# Design review of an antibody Fv against YbgC

The target is the acyl-CoA thioester hydrolase YbgC from Pseudomonadota.

Target sequence: MTLRVYYEDTDLAGIVYYANYLKFIERGRTEYVREIGLDQTKLKADQGIVFAVRRVEADYLAPAKFDDVLDVVTTLERASGARLVMRQVVERGGAVLFEALVTLVALSETGAPARLPAEIRQALS

Starting Fv, numbered sequentially along each chain: VH: EVQLQQSGAELVRPGASVKLSCTASGFTFTLNYLHWVKQRPEQGLEWIGRIHPGNGKTEYDPSFQGKATITADTSSNTAYLELSSLTSEDTAVYYCTRSNLKLQFYFVYWGQGTSVTVSS VL: DIQMTQSPASLSASVGETVTITCRASGNISKYVAWYQQKQGKSPQLLVYNTKNLYDGVPSRFSGSGSGTQYSLKINSLQPEDFGSYYCQHARGSRGYTFGGGTKLEVK

The two are predicted to dock like this:
């Protein structure tokens, strides 16, 4: 997923405000779910399952600046039980600026952890 | 087991159309992109496009816009590649192929290929 | 968009030799590079993904490397079953998919 840094994304120093990387990678996860062909709206309607972020572990390696063109690359690190761990990287021209491990949990209609949908488990093979 | 079974060889005339099929089993058809790849004799592989069978969304390489049409039928777990206005440059083997979640950028499972020959 | 230039186009080698095949990208593609093997009359098979990771069941005599715009596949101590065609590939989701022109590896 590709995006451009706008003034609204930056602080007084002209670099991306640290919290906005979490918004960038959220867009990356949304595109990742589309890429793997998972319809989250249909999954909720048919099975009552939604995903919530449980943990984010992030490293801020180099700053992004106004008008930079960034790539958000999302890959699956692990999947087991009710959890997906995604590795998300923000790059500029192939150089890594930010990296995170994001833990998602599948939740049932009651809000309790639920086993990963069969569709996801079958897509891992 | 994941299987992609493709339709048989085609011999067609220039200017005609052909519709190739790829029947999937061993995975959830509606959740996985299916891709089509062309291989001309003594030439490399070319990505044609893909379909998400669950929502019908398609993407094409710009060089195949207007040449190729990719569709899917979820009732039969079958994807299709239609090639129009055939010329000798369309003579090739056509593969359907699939990635998986851990290898999302790569083609892990391949059909056996369908040979298309365009001849006058 | 990214072009992949693969070399050599053909290569002759003997069993037991070590060979290297290269791909050059027209722009920086990070590590999203794969290598495929295609034996005569068969479908391609994935060998290497993410530049250097071996796919399940691929012998350790295969190795991938590279960064930036240059990537390589190395085959140590060629075996009789290694002869065939090899293709590199770059892809990044909706940005499309690009293959190199291929390398035909033949027995000398």
């Amino acid at each position: 997923m590709t995006l451009r840094v706008y003034y609204e994304d930056t602080d007084l120093a002209g670099i991306v405000y640290y919290a906005n990387y979490l918004k960038f990678i959220e867009r990356g996860r949304t595109e990742y779910v589309r890429e793997i062909g998972l319809d989250q709206t249909k999954l909720k309607a048919d099975q009552g399952i939604v995903f919530a972020v449980r943990r984010v572990e992030a490293d801020y390696l180099a700053p992004a600046k106004f008008d930079d063109v960034l790539d958000v690359v999302t890959t699956l690190e692990r999947a087991s039980g009710a959890r997906l761990v995604m590795r998300q990287v923000v790059e500029r021209g192939g150089a890594v600026l930010f990296e995170a491990l994001v833990t998602l949990v599948a939740l049932s209609e009651t809000g309790a952890p639920a086993r990963l949908p069969a569709e996801i488990r079958q897509a891992l093979s | 087991e994941v299987q992609l079974q493709q339709s048989g060889a085609e011999l067609v005339r220039p200017g005609a159309s052909v519709k190739l099929s790829c029947t999937a089993s061993g995975f959830t058809f509606t959740l996985n992109y299916l891709h089509w790849v062309k291989q001309r004799p003594e030439q490399g592989l070319e990505w044609i496009g893909r379909i998400h069978p669950g929502n019908g969304k398609t993407e094409y390489d710009p060089s195949f816009q207007g040449k190729a049409t990719i569709t899917a039928d979820t009732s039969s777990n079958t994807a299709y590649l239609e090639l129009s206005s055939l010329t000798s440059e369309d003579t090739a083997v056509y593969y359907c192929t699939r990635s998986n979640l851990k290898l999302q950028f790569y083609f892990v499972y391949w059909g056996q290929g369908t040979s298309v020959t365009v001849s006058s | 968009d990214i072009q992949m230039t693969q070399s050599p186009a053909s290569l002759s080698a003997s069993v037991g030799e070590t060979v290297t095949i290269t791909c050059r990208a027209s722009g920086n593609i990070s590590k999203y590079v794969a290598w495929y093997q295609q034996k005569q009359g068969k479908s391609p098979q994935l060998l290497v993904y993410n530049t250097k990771n071996l796919y399940d069941g691929v012998p350790s005599r295969f190795s991938g490397s590279g960064s930036g715009t240059q990537y390589s596949l190395k085959i140590n101590s060629l075996q009789p079953e290694d002869f065939g065609s090899y293709y590199c590939q770059h892809a990044r989701g909706s940005r499309g998919y690009t293959f190199g022109g291929g390398t035909k590896l033949e027995v000398k």

All structures and effects on binding described here are computed predictions, not measurements.

1. With VH K57G, the binder is predicted to hold the target less avidly than the starting design does. Lys57, in CDR-H2, only grazes target Arg34, yet the mutant has no reliable pose. So faint a contact hardly explains the loss; glycine may instead make the loop too flexible.

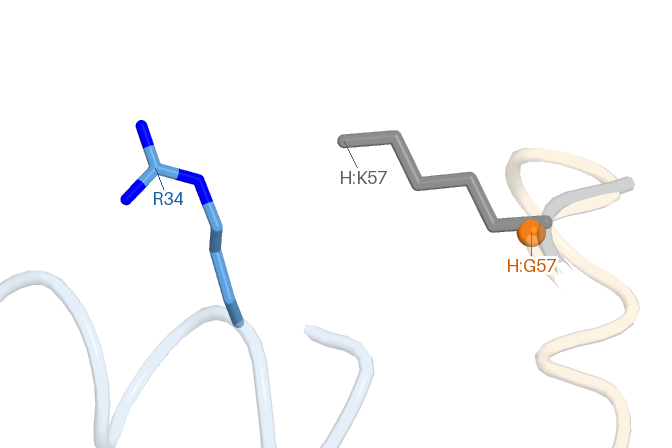
VH K57G near target Arg34, with the old side chain in gray, the new residue in orange and the target in blue. Only one of the repeated predictions is pictured each time, with dashes for its possible hydrogen bonds; the text goes by what most predictions agree on, which may be fewer bonds.

2. The VH N32F mutant's modelled grip on the target is looser than before. Asn32, in CDR-H1, lightly brushes target Ile36 and Ala123, and with phenylalanine the binder cannot be placed with confidence. Both neighbours are nonpolar, but there may be no room for a ring.

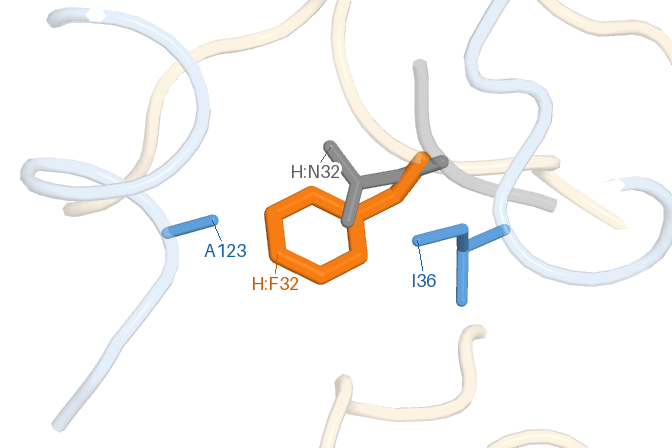
VH N32F beside target Ile36 and Ala123.

3. VH H52S is expected to improve binding. In CDR-H2, His52 rests against target Gly37 and hydrogen-bonds to its backbone, whereas serine bonds to the backbone of target Glu35. VH Asn32 gains a backbone-to-backbone hydrogen bond with target Ile36, while VH Arg50 loses its salt bridge to Glu35. The smaller side chain probably lets the loops settle closer to this helix end. This mutant becomes the current lead.

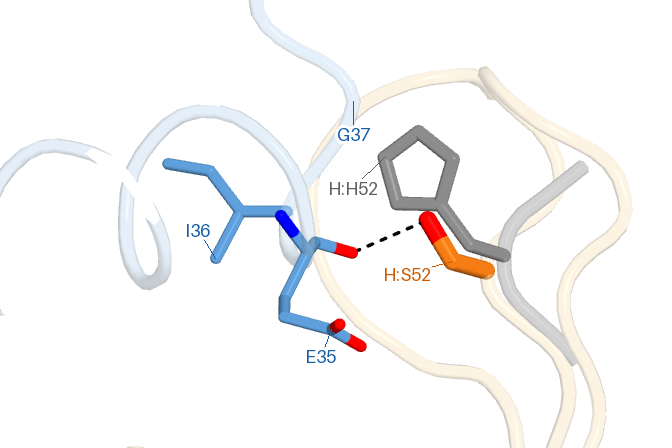
VH H52S with target Glu35, Ile36 and Gly37.

4. If VH N32V is applied, predicted binding falls sharply. Asn32 now makes the backbone bond to target Ile36, and the mutant finds no dependable pose. Valine could in principle keep that bond, so its failure, alongside that of phenylalanine, suggests that asparagine's side chain helps shape the loop.

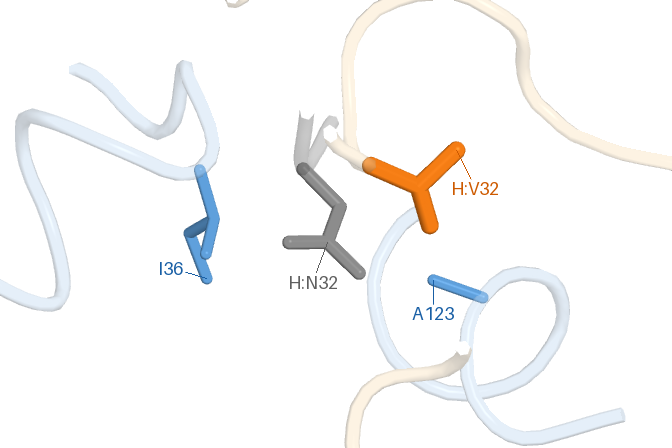
VH N32V beside target Ile36 and Ala123.

5. Mutant VH F105Y is modelled as a severely compromised binder. Phe105, in CDR-H3, lies against Val73 and Thr75 on a target strand, and tyrosine leaves the pose uncertain. The only addition is a hydroxyl, which may clash or be buried without a partner.

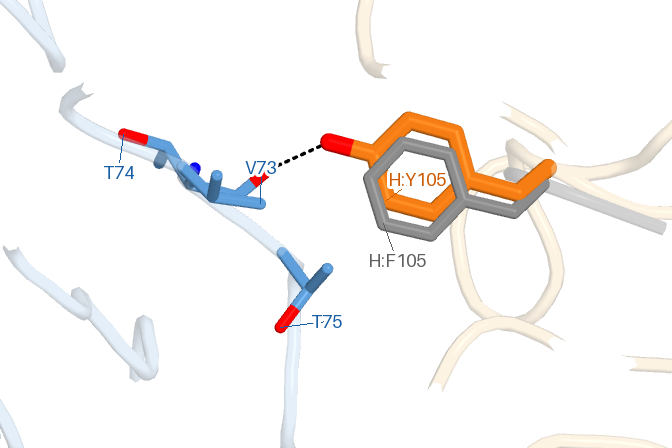
VH F105Y with target Val73, Thr74 and Thr75.

6. After VH F105K, the binder shows a large predicted loss in affinity relative to the current lead. Without the ring on target Val73 and Thr75, no convincing complex emerges. A flexible, charged lysine is probably a poor cover for this largely nonpolar patch.

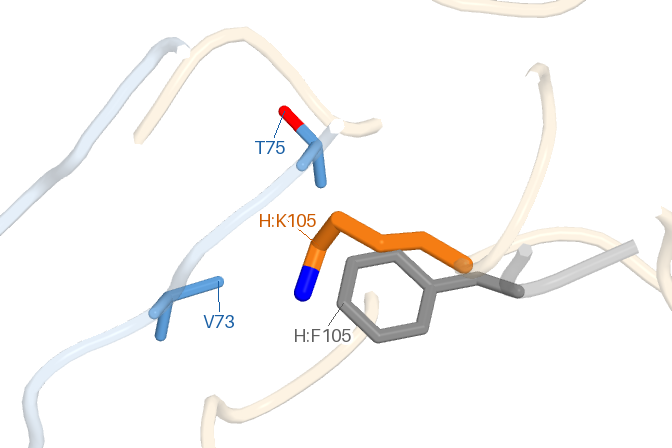
VH F105K with target Val73 and Thr75.

7. With VH Q104R, the binder is expected to bind much as before. Gln104, in CDR-H3, hydrogen-bonds to the backbone of target Thr74 and leans on Thr75. Arginine keeps both contacts, reaches target Tyr32 and forms a salt bridge with target Glu35. Elsewhere the changes are mixed: VH Ser52, for example, gains a bond to the backbone of target Gly37, but VH Leu101 loses its backbone bond to target Ala123 and VH Lys102 comes off target Leu124. Gains and losses appear to cancel, and the substitution is not kept.

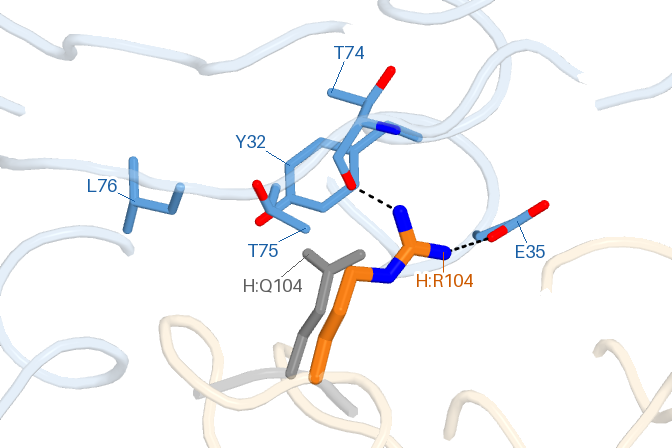
VH Q104R among target Tyr32, Glu35, Thr74 and Thr75.

8. The VH F105E mutant's computed grip is far looser than the current lead's. Glutamate replaces the ring that covers target Val73 and Thr75, and no reliable pose remains. With both charges and tyrosine disfavored, this position seems to need a wholly nonpolar side chain.

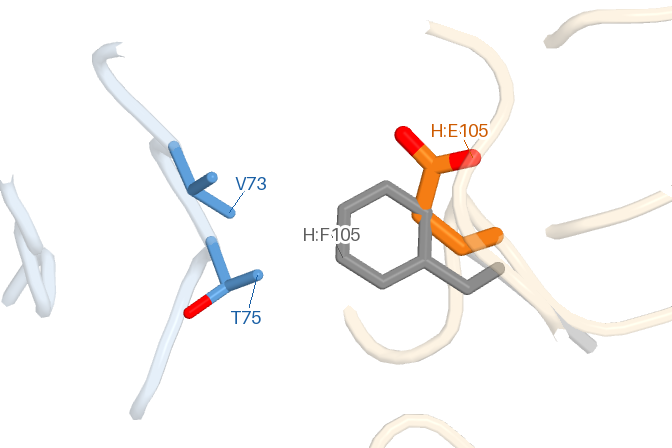
VH F105E with target Val73 and Thr75.

9. VH L101F is expected to weaken binding greatly. Leu101, in CDR-H3, nestles against Ile36 and Ala123 from two target helices and shares a backbone hydrogen bond with Ala123. The mutant cannot be confidently positioned. Phenylalanine is also hydrophobic, so size or shape is the likely problem.

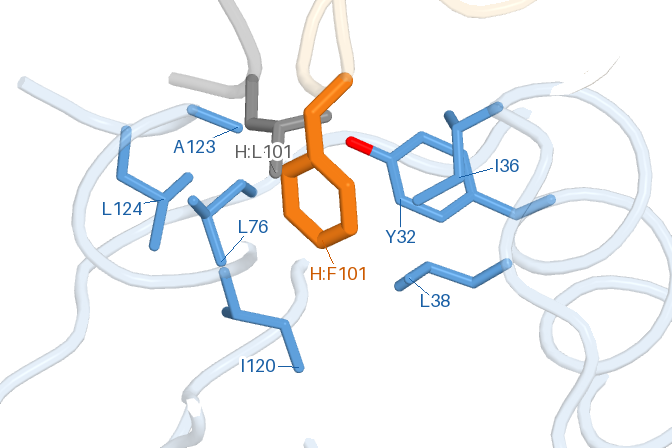
VH L101F among target Ile36, Leu76, Ile120, Ala123 and Leu124.

10. If VH Y33F is applied, predicted binding goes up. Tyr33, in CDR-H1, both presses on target Glu35 and hydrogen-bonds to it. Phenylalanine gives up the bond but lies against Ile36 as well as Glu35, suggesting that nonpolar contact with this helix is worth more than the hydroxyl. The current lead is now VH H52S+Y33F.

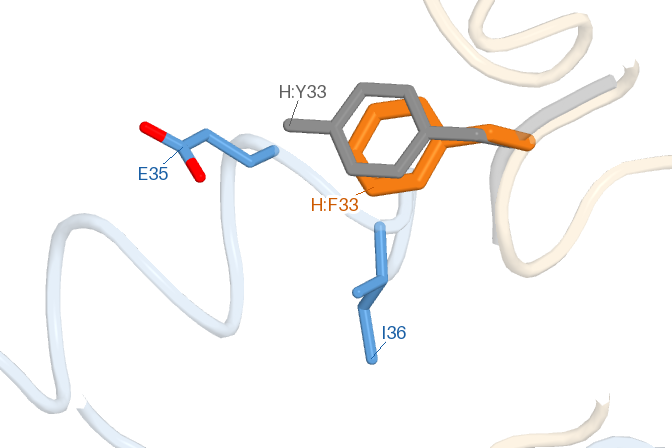
VH Y33F beside target Glu35 and Ile36.

11. Mutant VL S30Y behaves in prediction as a much poorer binder. Ser30, in CDR-L1, makes only glancing contact with target Glu91 and Gly94, while tyrosine rests on target Val96. That new contact does not explain the drop, though added bulk here might disturb the fit of the Fv.

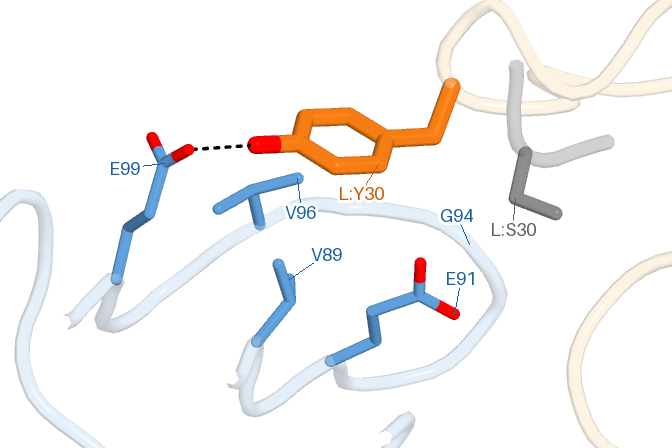
VL S30Y near target Glu91, Gly94 and Val96.

12. After VH L101Y, computed affinity falls far below that of the current lead. Leucine contacts target Ile36, Ala123 and Leu124, and tyrosine yields no trustworthy pose. As with phenylalanine, the ring is probably too large, and it also brings a hydroxyl into hydrophobic surroundings.

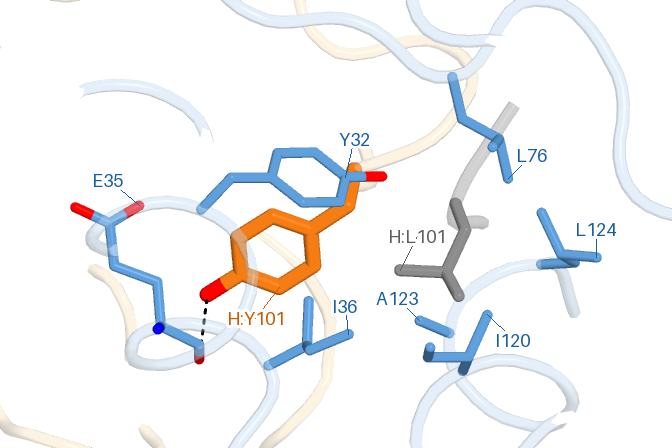
VH L101Y among target Ile36, Leu76, Ile120, Ala123 and Leu124.

13. With VH N100L, the binder is predicted to bind about as avidly as before. Asn100, in CDR-H3, sits against the target's terminal Ser125 and hydrogen-bonds to its backbone; leucine scarcely reaches it. VH Thr28 trades a bond to target Gln122 for contact with Ala123, and the VH Leu101 backbone bond and the VH Lys102 contact with target Leu124 are lost. The contacts do not show why this costs nothing. The current lead keeps asparagine.

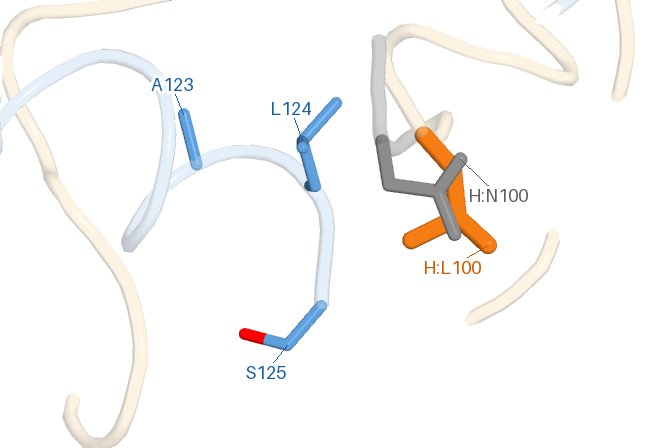
VH N100L with target Ala123, Leu124 and Ser125.

14. The VH N55S mutant's predicted grip is looser than before. Asn55, in CDR-H2, hydrogen-bonds to the backbone of target Arg34, whereas serine merely skims Arg34, Glu35 and Gly37. Serine is likely too short to span the gap.

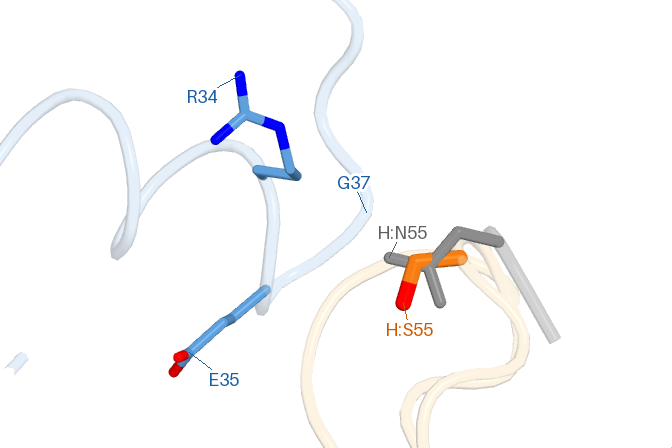
VH N55S near target Arg34, Glu35 and Gly37.

15. VH N100Y is expected to weaken binding. Tyrosine lies across target Leu124 and Ser125 but lacks asparagine's hydrogen bond. VH Arg50 regains its salt bridge to target Glu35 and VH Arg98 bonds to the Ser125 backbone. However, VH Asn32, Leu101 and Tyr109 lose their bonds to the target backbone at Ile36, Ala123 and Ser125, respectively. The large ring may push the loops out of position.

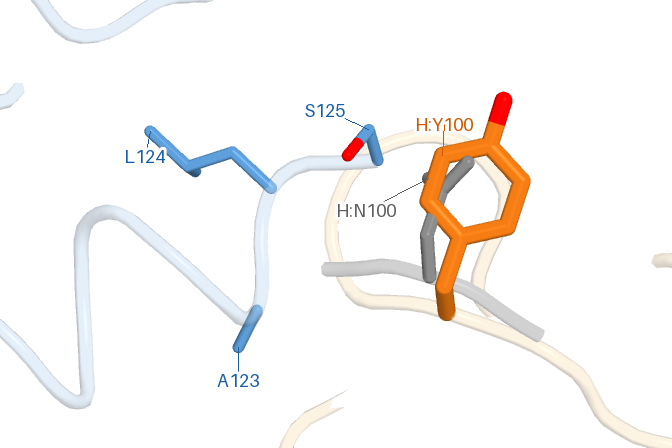
VH N100Y with target Ala123, Leu124 and Ser125.

16. If VH N100T is applied, modelled binding goes up. Threonine stays against target Ser125, but the hydrogen bond moves from that residue's backbone to that of Leu124. VH Lys102 also gains a backbone-to-backbone bond with Leu124, while VH Leu31 loses contact with target Gly37. A short polar side chain seems to draw CDR-H3 closer to the target's C-terminus. This mutant becomes the current lead.

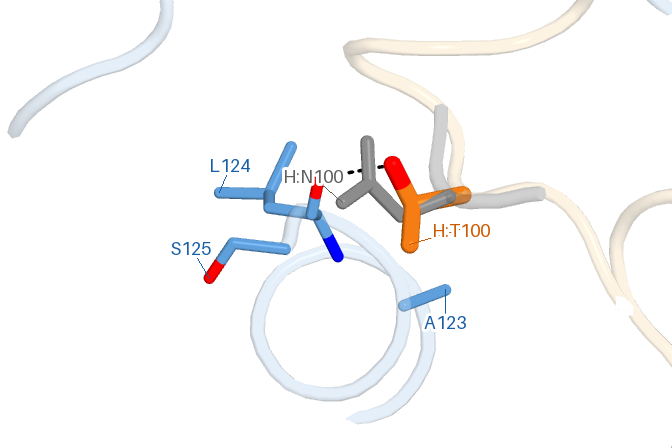
VH N100T with target Ala123, Leu124 and Ser125.

The best design overall is VH Y33F+H52S+N100T. It is predicted to bind far better than the starting design, with moderate confidence in the modelled interface.

Final sequence: VH: EVQLQQSGAELVRPGASVKLSCTASGFTFTLNFLHWVKQRPEQGLEWIGRISPGNGKTEYDPSFQGKATITADTSSNTAYLELSSLTSEDTAVYYCTRSTLKLQFYFVYWGQGTSVTVSS VL: DIQMTQSPASLSASVGETVTITCRASGNISKYVAWYQQKQGKSPQLLVYNTKNLYDGVPSRFSGSGSGTQYSLKINSLQPEDFGSYYCQHARGSRGYTFGGGTKLEVK

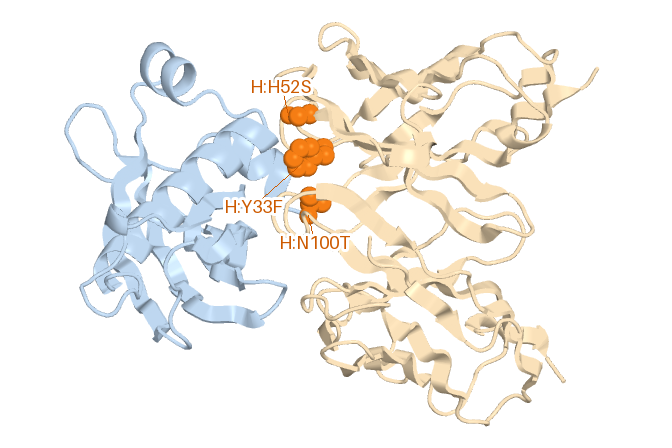
The final complex, with the target in pale blue, the binder in pale orange and the side chains of VH Y33F+H52S+N100T as orange spheres.

The predictions favor a VH-dominated interface with closely fitted nonpolar side chains: Leu101 against target Ile36, Ala123 and Leu124, Phe105 on target Val73 and Thr75, and Phe33 on target Glu35 and Ile36. Around these, they favor hydrogen bonds to the target backbone from polar side chains of suitable length, namely serine at VH 52, threonine at VH 100 and asparagine at VH 55. They also favor keeping VH Asn32, while glutamine and arginine serve about equally at VH 104.

They disfavor aromatic rings at VH 101, charge or an added hydroxyl at VH 105, valine or phenylalanine at VH 32, glycine at VH 57, and tyrosine at VH 100 or VL 30. Neither mutant that gains a salt bridge to target Glu35 improves predicted binding, so snug packing and backbone hydrogen bonds look like the better priorities.